Researcher: The target is an amidase from Aeromonas, with the sequence: MNEVKNVVLQVASKEVGKQEIPKGSNWGPHVQGYLAAVGIGFPAAWCAAFVYWVFKQAGLIGKIPKTGGVLKMWRDAPVSCRVTDPQPGDVFIMDYGKGLGHTGIIERVDGDKLYTIEGNTNSEGSREGYEVARRVRSKAKCLGFLRFW

The starting design is a 75-residue minibinder: DEIEEEEKKLDPLEKRAFKLAKKAVLYFAKGDIKSFKKTRRQFFQYIKDNGLSEKQRIRLFRLMALLYEKYVLNN

Computed backbone of the complex, before any changes:
Amino acid sequence: MNEVKNVVLQVASKEVGKQEIPKGSNWGPHVQGYLAAVGIGFPAAWCAAFVYWVFKQAGLIGKIPKTGGVLKMWRDAPVSCRVTDPQPGDVFIMDYGKGLGHTGIIERVDGDKLYTIEGNTNSEGSREGYEVARRVRSKAKCLGFLRFW
Amino acid sequence: DEIEEEEKKLDPLEKRAFKLAKKAVLYFAKGDIKSFKKTRRQFFQYIKDNGLSEKQRIRLFRLMALLYEKYVLNN
């Protein structure tokens, strides 16, 4: 069990620094790979696709919905996957309203702080999405958490 | 809506490419994968053949992402 979530985190960590080409395009060879994992063959928002791709590489796709949609992932996930006390390897869901959201993989929890690995974001702290990067997010600001391992 | 606002700012080459891009995303949303793949191929060939700049391609690709959000995620 512990080894399984470590594989998820190892896969995600290896992707840190991979970028859209060009930046701002929602495209490029790495992003194409993430989007293809969920059946999307054109430029699109890719944070949910990245999460699915990571679990696919880890061999853990039995519970995770195959979707590029953050809120669709939340709605379609088995209710048994929803957890209130997230752990490393869990997926966070943020709801931005109007059917839009953001998601990523939790690497470490420290009180309200979630240390994450995310696609379609940046390491600079801005709201622009163009790379796989580590971020710090507020646990209290999340809609919920999903455990697929 | 944001798509309509951004569409108005496109130059004539971009507007023609956008018609192909929108058609491709709509075929994808309907599940018509054959037409999607054909129209996607036409779109990429068009932007290559007409020498659309990196800036023009980024605008179009961002619009495709917005179309995905509107017609695939929020259908």
């Amino acid at each position: 069990m512990n080894e399984v979530k470590n594989v998820v985190l190892q896969v995600a960590s290896k992707e840190v620094g991979k970028q859209e080409i060009p930046k701002g395009s929602n495209w490029g060879p790495h992003v194409q790979g993430y989007l293809a994992a969920v059946g999307i063959g054109f430029p699109a928002a890719w944070c949910a696709a990245f999460v699915y791709w990571v679990f696919k590489q880890a061999g853990l796709i039995g519970k995770i919905p195959k979707t590029g949609g953050v809120l669709k992932m939340w709605r379609d996930a088995p209710v048994s996957c929803r957890v209130t006390d997230p752990q490393p390897g869990d997926v966070f869901i943020m709801d931005y309203g109007k059917g839009l959201g953001h998601t990523g993989i939790i690497e470490r929890v420290d009180g309200d702080k979630l240390y994450t690995i995310e696609g379609n974001t940046n390491s600079e702290g801005s709201r622009e999405g163009y790379e796989v990067a580590r971020r710090v997010r507020s646990k209290a600001k999340c809609l919920g958490f999903l455990r697929f391992w | 809506d944001e798509i309509e606002e951004e569409e108005k700012k496109l130059d004539p080459l971009e507007k023609r490419a956008f018609k192909l891009a929108k058609k491709a995303v709509l075929y994808f949303a309907k599940g018509d994968i054959k037409s999607f793949k054909k129209t996607r191929r036409q779109f990429f060939q068009y932007i290559k053949d007409n020498g659309l700049s990196e800036k023009q391609r980024i605008r179009l690709f961002r619009l495709m992402a917005l179309l995905y959000e509107k017609y695939v995620l929020n259908n």

Where do they meet?

Modeller: Mostly on the target's loops. Target Ile40, Phe42, Pro43 and Ala44 form a nonpolar patch, met by binder Val25, Phe28, Phe36, Phe61, Met64 and Tyr68. The binder also reaches the target's Pro22 to Trp27 stretch and the loop around Leu100. All structures and outcomes here are computed predictions, not experimental measurements.

Researcher: Each step modifies the incumbent, the best binder so far. What comes of p.Phe44Asp in helix 3 with p.Ile58Lys in helix 4?

Modeller: The pair is far inferior by the score. Binder Phe44 originally rests against target Trp27, and Ile58 against target Pro22; afterward the binder cannot be placed reliably. Charged groups probably make poor partners for those rings, though neither replacement can be blamed individually.

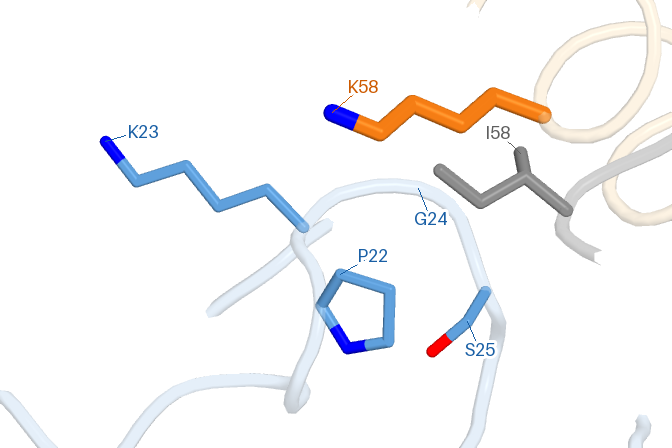
Binder p.Ile58Lys, with the old side chain gray, the new one orange, and target Pro22, Lys23, Gly24 and Ser25 blue. Here and below, any dashes link polar atoms that lie close in one sampled model; the text follows the consensus of the predictions, so the two can differ.

Researcher: What about p.Ala65Tyr in helix 4?

Modeller: It is computed to be unfavorable. The alanine touches target Asn26 and Ala44, whereas tyrosine touches Ala44 and Ala45. Binder Tyr68 and Asn74 also lose their hydrogen bonds to the backbone of target Gly68 and Lys98, respectively. The larger ring may nudge this end of the binder out of position.

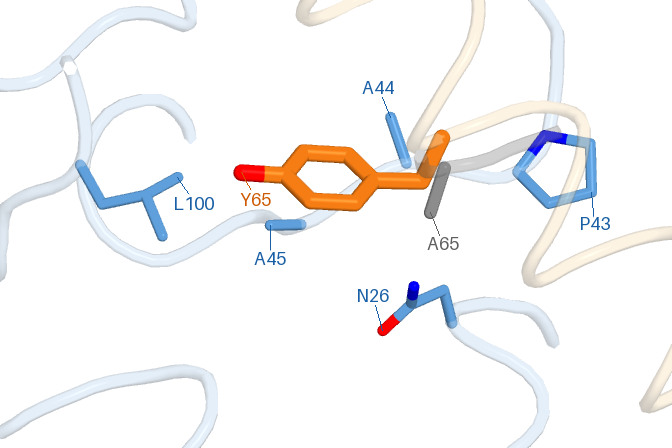
Binder p.Ala65Tyr near target Asn26, Ala44 and Ala45.

Researcher: And p.Phe28Asp in helix 2, combined with p.Ala65Lys?

Modeller: Together they are predicted to destabilize the complex. Binder Phe28 starts against target Ile40 and Phe42, with Ala65 beside target Asn26 and Ala44. The variant has no dependable docking arrangement. Burying charge in these surroundings may be costly, but there are no new contacts to check that against.

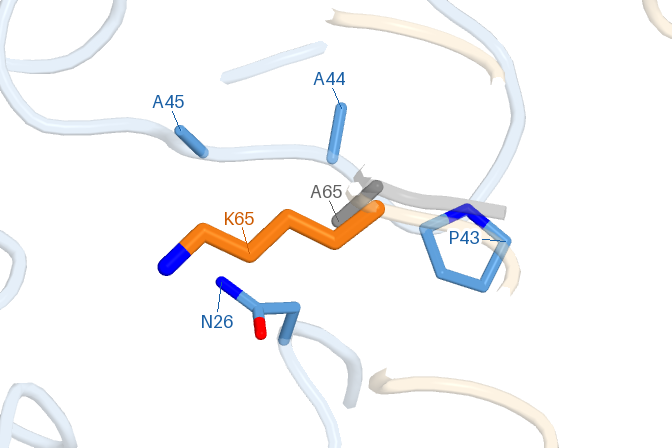
Binder p.Ala65Lys with target Asn26, Pro43, Ala44 and Ala45.

Researcher: How does p.Arg40Asp in helix 3 fare?

Modeller: It is computed to be strongly unfavorable. Binder Arg40 hydrogen-bonds to the backbone of target Gly41, and with aspartate the binding mode becomes uncertain. Aspartate is shorter, oppositely charged and unable to donate a side-chain hydrogen bond, any of which could matter.

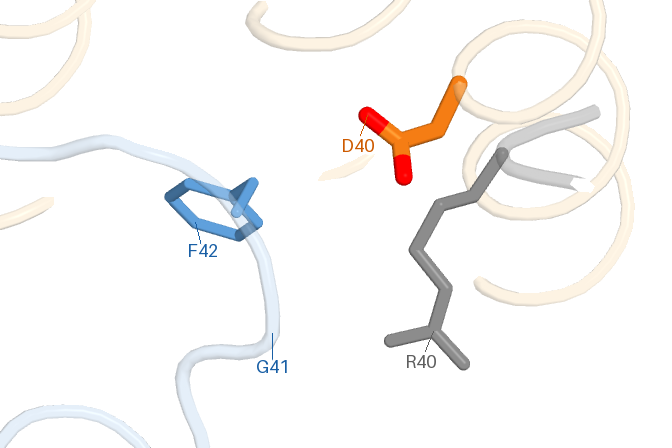
Binder p.Arg40Asp beside target Gly41 and Phe42.

Researcher: What happens with p.Tyr68Phe in helix 4 and p.Leu73Glu in the loop after it?

Modeller: They are predicted to destabilize the complex greatly. Binder Tyr68 lies against target Ile40, Phe42 and Ala44 and hydrogen-bonds to the backbone of target Gly68, while binder Leu73 grazes target Gly68 and Gly69. No trustworthy arrangement emerges afterward. The missing hydroxyl, the added charge or both could be responsible.

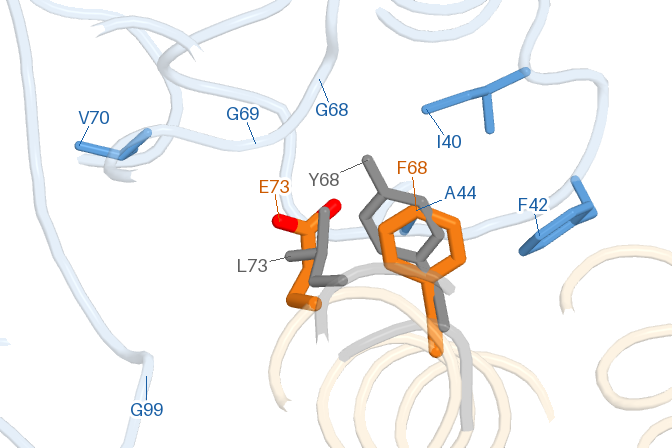
Binder p.Tyr68Phe and p.Leu73Glu among target Ile40, Phe42, Ala44, Gly68 and Gly69.

Researcher: What if p.Phe28Met accompanies p.Ala65Tyr?

Modeller: That step is far inferior by the score, so the starting design remains the incumbent. The binder's placement is too uncertain to show whether methionine inherits the contacts with target Ile40 and Phe42. Tyrosine at binder position 65 is already unfavorable alone, and methionine evidently fails to rescue it.

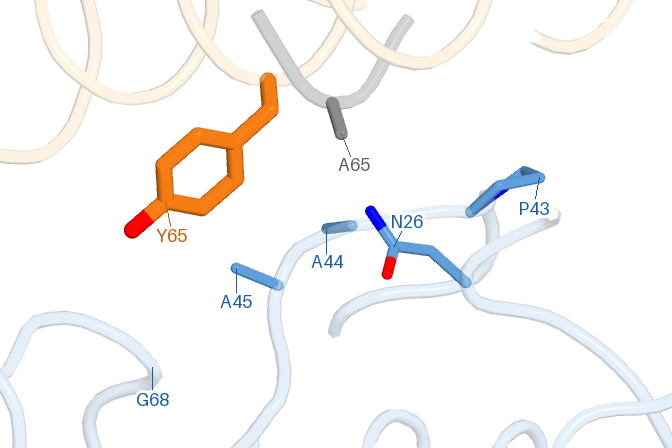
Binder p.Ala65Tyr with target Asn26, Ala44, Ala45 and Gly68.

Researcher: What about p.Phe28Ala with p.Ile58Val?

Modeller: The pair is superior by the score, and both replacements enter the incumbent. Binder Ala28 gives up target Ile40 and Phe42 and has no stable partner, while Val58 keeps target Pro22 and adds Gly24 and Ser25.

The binder also shifts. Its Arg40, Phe44 and Glu69 gain target Phe42, Pro43 and Ala45, respectively. Its Val25 leaves target Phe42, and both the Phe36 contact and the Arg40 hydrogen bond with target Gly41 disappear. Smaller side chains may let the helices settle differently, but neither replacement earns the credit alone.

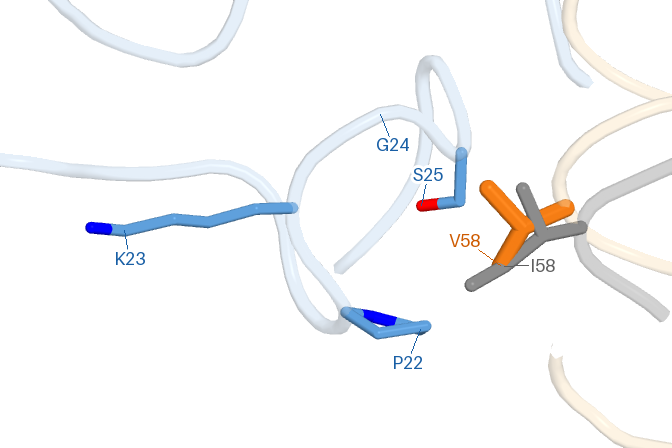
Binder p.Ile58Val beside target Pro22, Lys23, Gly24 and Ser25.

Researcher: From there, what does p.Met64Val in helix 4 do?

Modeller: It is predicted to stabilize the complex greatly and is carried forward. In the shifted binder, Met64 touches only target Pro43; valine meets Phe42 as well. Binder Ala21 and Ala24 now reach target Phe42 too, and Arg40 regains its hydrogen bond to target Gly41. Binder Phe44, Val58 and Glu69 release target Pro43, Ser25 and Ala45, respectively. Compact, branched valine plausibly lets the target's Phe42 ring nestle closer among the helices.

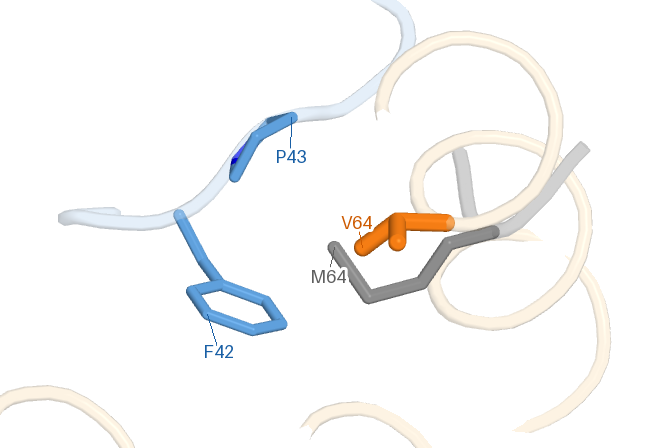
Binder p.Met64Val next to target Phe42 and Pro43.

Researcher: How does p.Arg40Asn compare with that incumbent?

Modeller: It is far inferior by the score. Like arginine, asparagine hydrogen-bonds to the backbone of target Gly41 and touches Phe42. However, binder Ala21 loses target Phe42, and binder Phe44 trades it for Pro43. Arginine's length or charge may help seat that ring, though the direct contacts do not explain so large a drop.

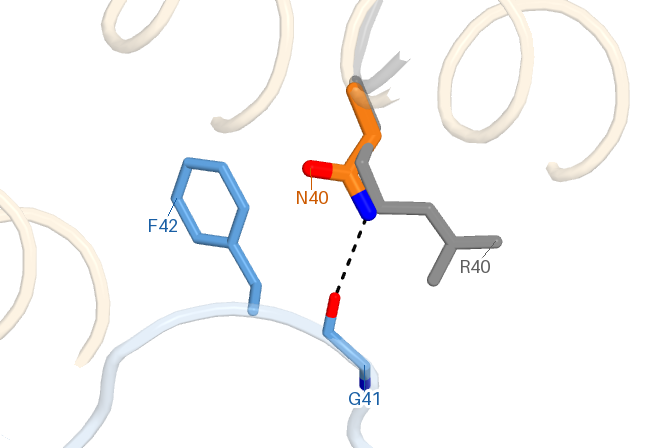
Binder p.Arg40Asn beside target Gly41 and Phe42.

Researcher: And p.Glu69Asp in helix 4?

Modeller: It is computed to be about neutral, so the incumbent keeps glutamate. Glu69 leans on target Leu100; the shorter aspartate instead touches target Ala45 and hydrogen-bonds to its backbone. Binder Val25 gains target Phe42, and Ala65 gains target Pro43. This looks like an even trade, despite the extra contacts.

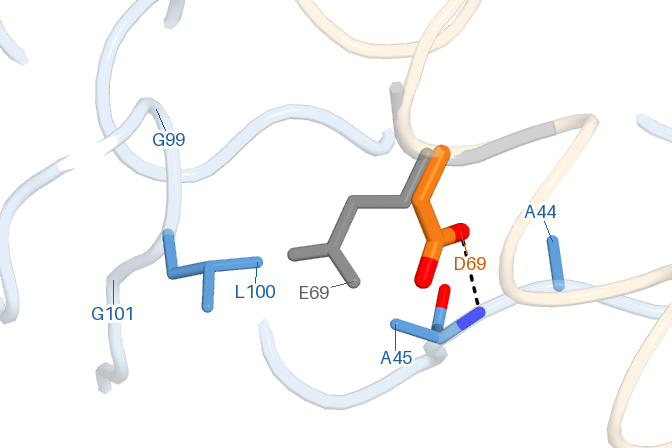
Binder p.Glu69Asp near target Ala44, Ala45 and Leu100.

Researcher: What if p.Ala28Tyr accompanies p.Glu69Asp?

Modeller: The combination is computed to be strongly unfavorable. Neither alanine nor tyrosine at binder position 28 engages the target consistently, and Asp69 only brushes target Leu100, where glutamate rests more fully. Binder Phe36 loses target Phe42, and Arg40 loses its hydrogen bond to target Gly41. Since aspartate alone is neutral, suspicion falls on tyrosine.

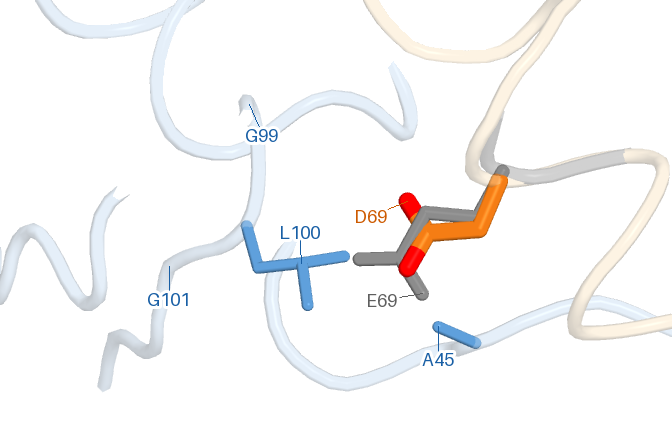
Binder p.Glu69Asp with target Ala45, Gly99, Leu100 and Gly101.

Researcher: What does p.Ala28Tyr do by itself?

Modeller: It is predicted to destabilize the complex greatly, so tyrosine suffices for a large loss. The position has no persistent target contact before or after, leaving the result unexplained by contacts. A bulky ring might disturb the binder's own helices or obstruct its shifted placement.

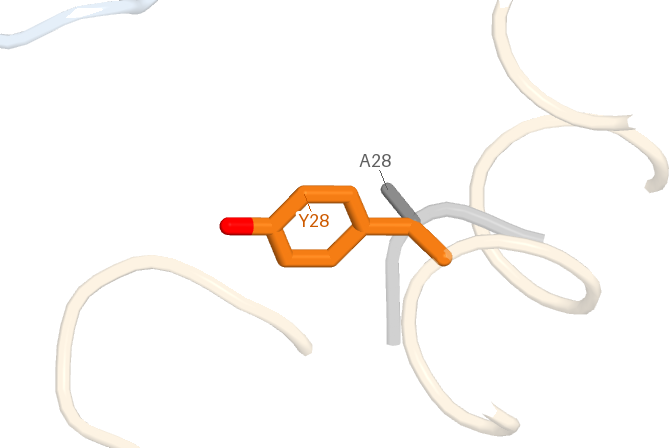
Binder p.Ala28Tyr, with no target residue near enough to draw.

Researcher: How about p.Phe36Tyr in helix 3 with p.Asn74Gln in the tail loop?

Modeller: That step is inferior by the score. Binder Phe36 sits against target Phe42, while tyrosine only skims Gly41 and Phe42. Binder Asn74 touches target Gly69 and Leu71, hydrogen-bonds to the backbone of Leu71, Lys72 and Gly99, and bonds through its own backbone to target Arg75. Glutamine merely touches target Gly99.

Binder Arg40 also exchanges its hydrogen bond to target Gly41 for simple contact, while Val25 gains target Phe42. The longer amide may overshoot its partners, or the new hydroxyl may suit the nonpolar patch poorly; the effects are not separated.

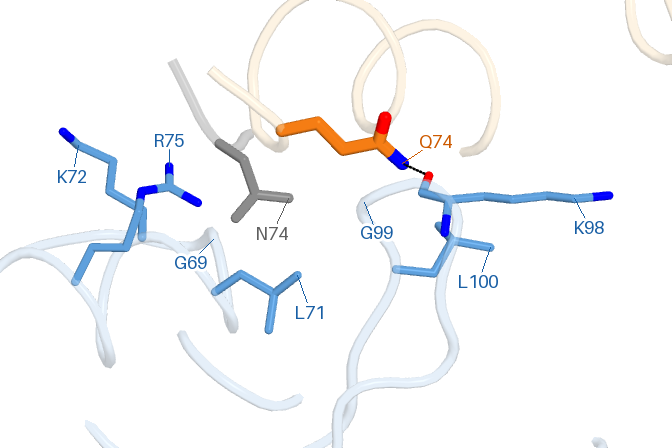
Binder p.Asn74Gln among target Gly69, Leu71, Lys72, Arg75 and Gly99.

Researcher: What comes of p.Arg40Asn together with p.Phe61Tyr in helix 4?

Modeller: They are computed to be strongly unfavorable. Binder Tyr61 keeps phenylalanine's contacts with target Ser25, Trp27 and Pro43, and Asn40 keeps arginine's with target Gly41 and Phe42. Binder Ala21 and Phe44 lose target Phe42, just as with p.Arg40Asn alone. That replacement could account for the drop, so tyrosine's own effect is unresolved.

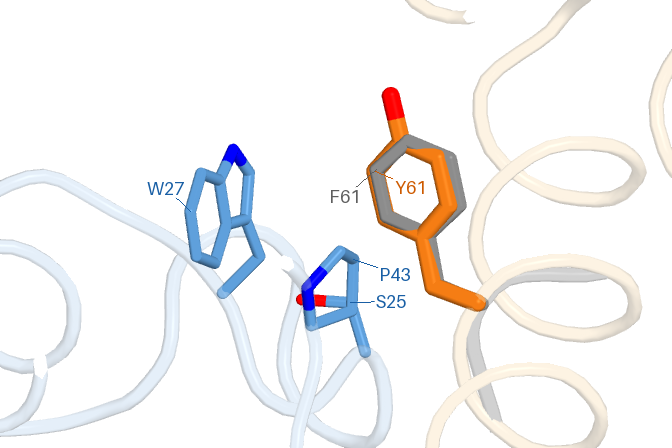
Binder p.Phe61Tyr beside target Ser25, Trp27 and Pro43.

Researcher: And p.Phe61Val?

Modeller: It is far inferior by the score. Valine retains target Pro43 but loses Ser25 and Trp27. Binder Ala21 and Ala24 leave target Phe42, and Arg40 no longer bonds to target Gly41. New contacts from binder Asp1 to target Lys98, and from Glu69 to target Ala45 and Gly101, do not compensate. The aromatic ring probably bridges loops that valine is too short to span.

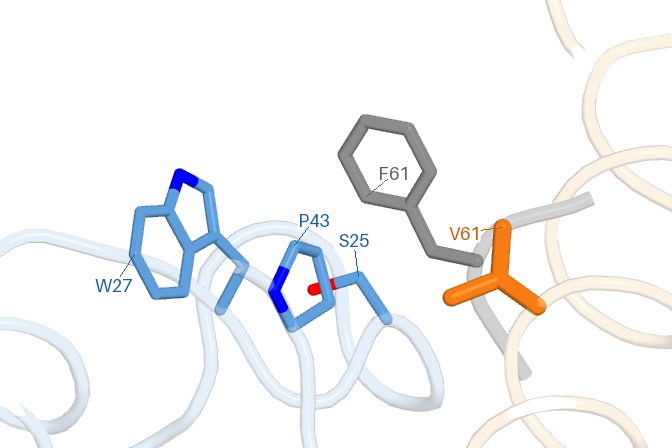
Binder p.Phe61Val beside target Ser25, Trp27 and Pro43.

Researcher: What about p.Val64Met with p.Glu69Asp?

Modeller: The pair is predicted to destabilize the complex greatly. Binder Val64 fits against target Phe42 and Pro43, whereas methionine hardly reaches Phe42. Binder Asp69 keeps target Leu100 and adds Ala45, and Val58 gains target Ser25. But binder Ala21 and Ala24 lose target Phe42, and the Arg40 hydrogen bond goes, undoing gains that come with valine. Methionine is the likely cause, given that aspartate alone is neutral.

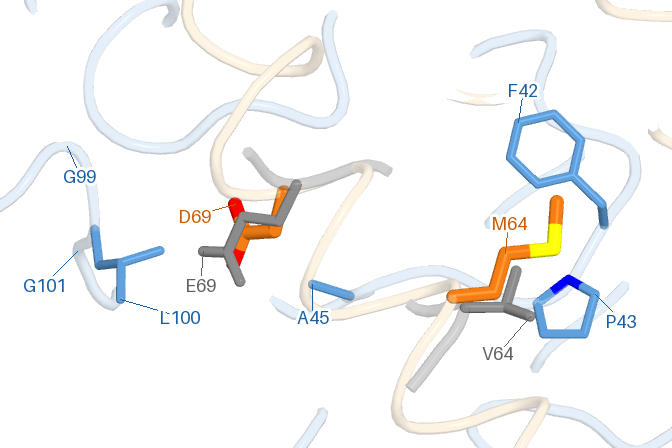
Binder p.Val64Met and p.Glu69Asp with target Phe42, Pro43, Ala45 and Leu100.

Researcher: Which design is best overall?

Modeller: The one carrying p.Phe28Ala, p.Ile58Val and p.Met64Val. It is far superior to the start by the score, and its interface is predicted with confidence. Its sequence is: DEIEEEEKKLDPLEKRAFKLAKKAVLYAAKGDIKSFKKTRRQFFQYIKDNGLSEKQRVRLFRLVALLYEKYVLNN

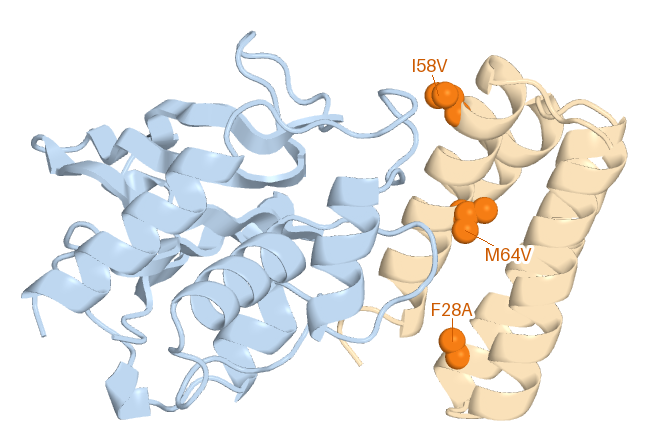
The whole final complex, with the target pale blue, the binder pale orange, and the side chains from p.Phe28Ala, p.Ile58Val and p.Met64Val as orange spheres.

Researcher: What does this target want from a binder?

Modeller: The predictions favor a close, largely nonpolar fit around target Phe42, supplied by binder Ala21, Ala24, Phe36, Phe43, Phe44, Val64 and Tyr68. The clearest binder preferences are compact valine over methionine at 64, a phenylalanine ring at 61 to span target Trp27 and Pro43, and long, positive arginine at 40 beside target Gly41. Alanine at 28 and valine at 58 are favored as a pair, while either acidic residue serves at 69.

Around that core, binder Asn74 hydrogen-bonds to the target backbone, and binder Arg62 forms a modelled salt bridge with target Glu128, though neither contribution is isolated.

The predictions disfavor tyrosine at binder positions 28 and 65, aspartate or asparagine at 40, and valine at 61. Combinations that put charge at nonpolar contact positions also fare poorly, as do the paired replacements involving binder Phe36, Tyr68 and Asn74, so those residues are safest retained.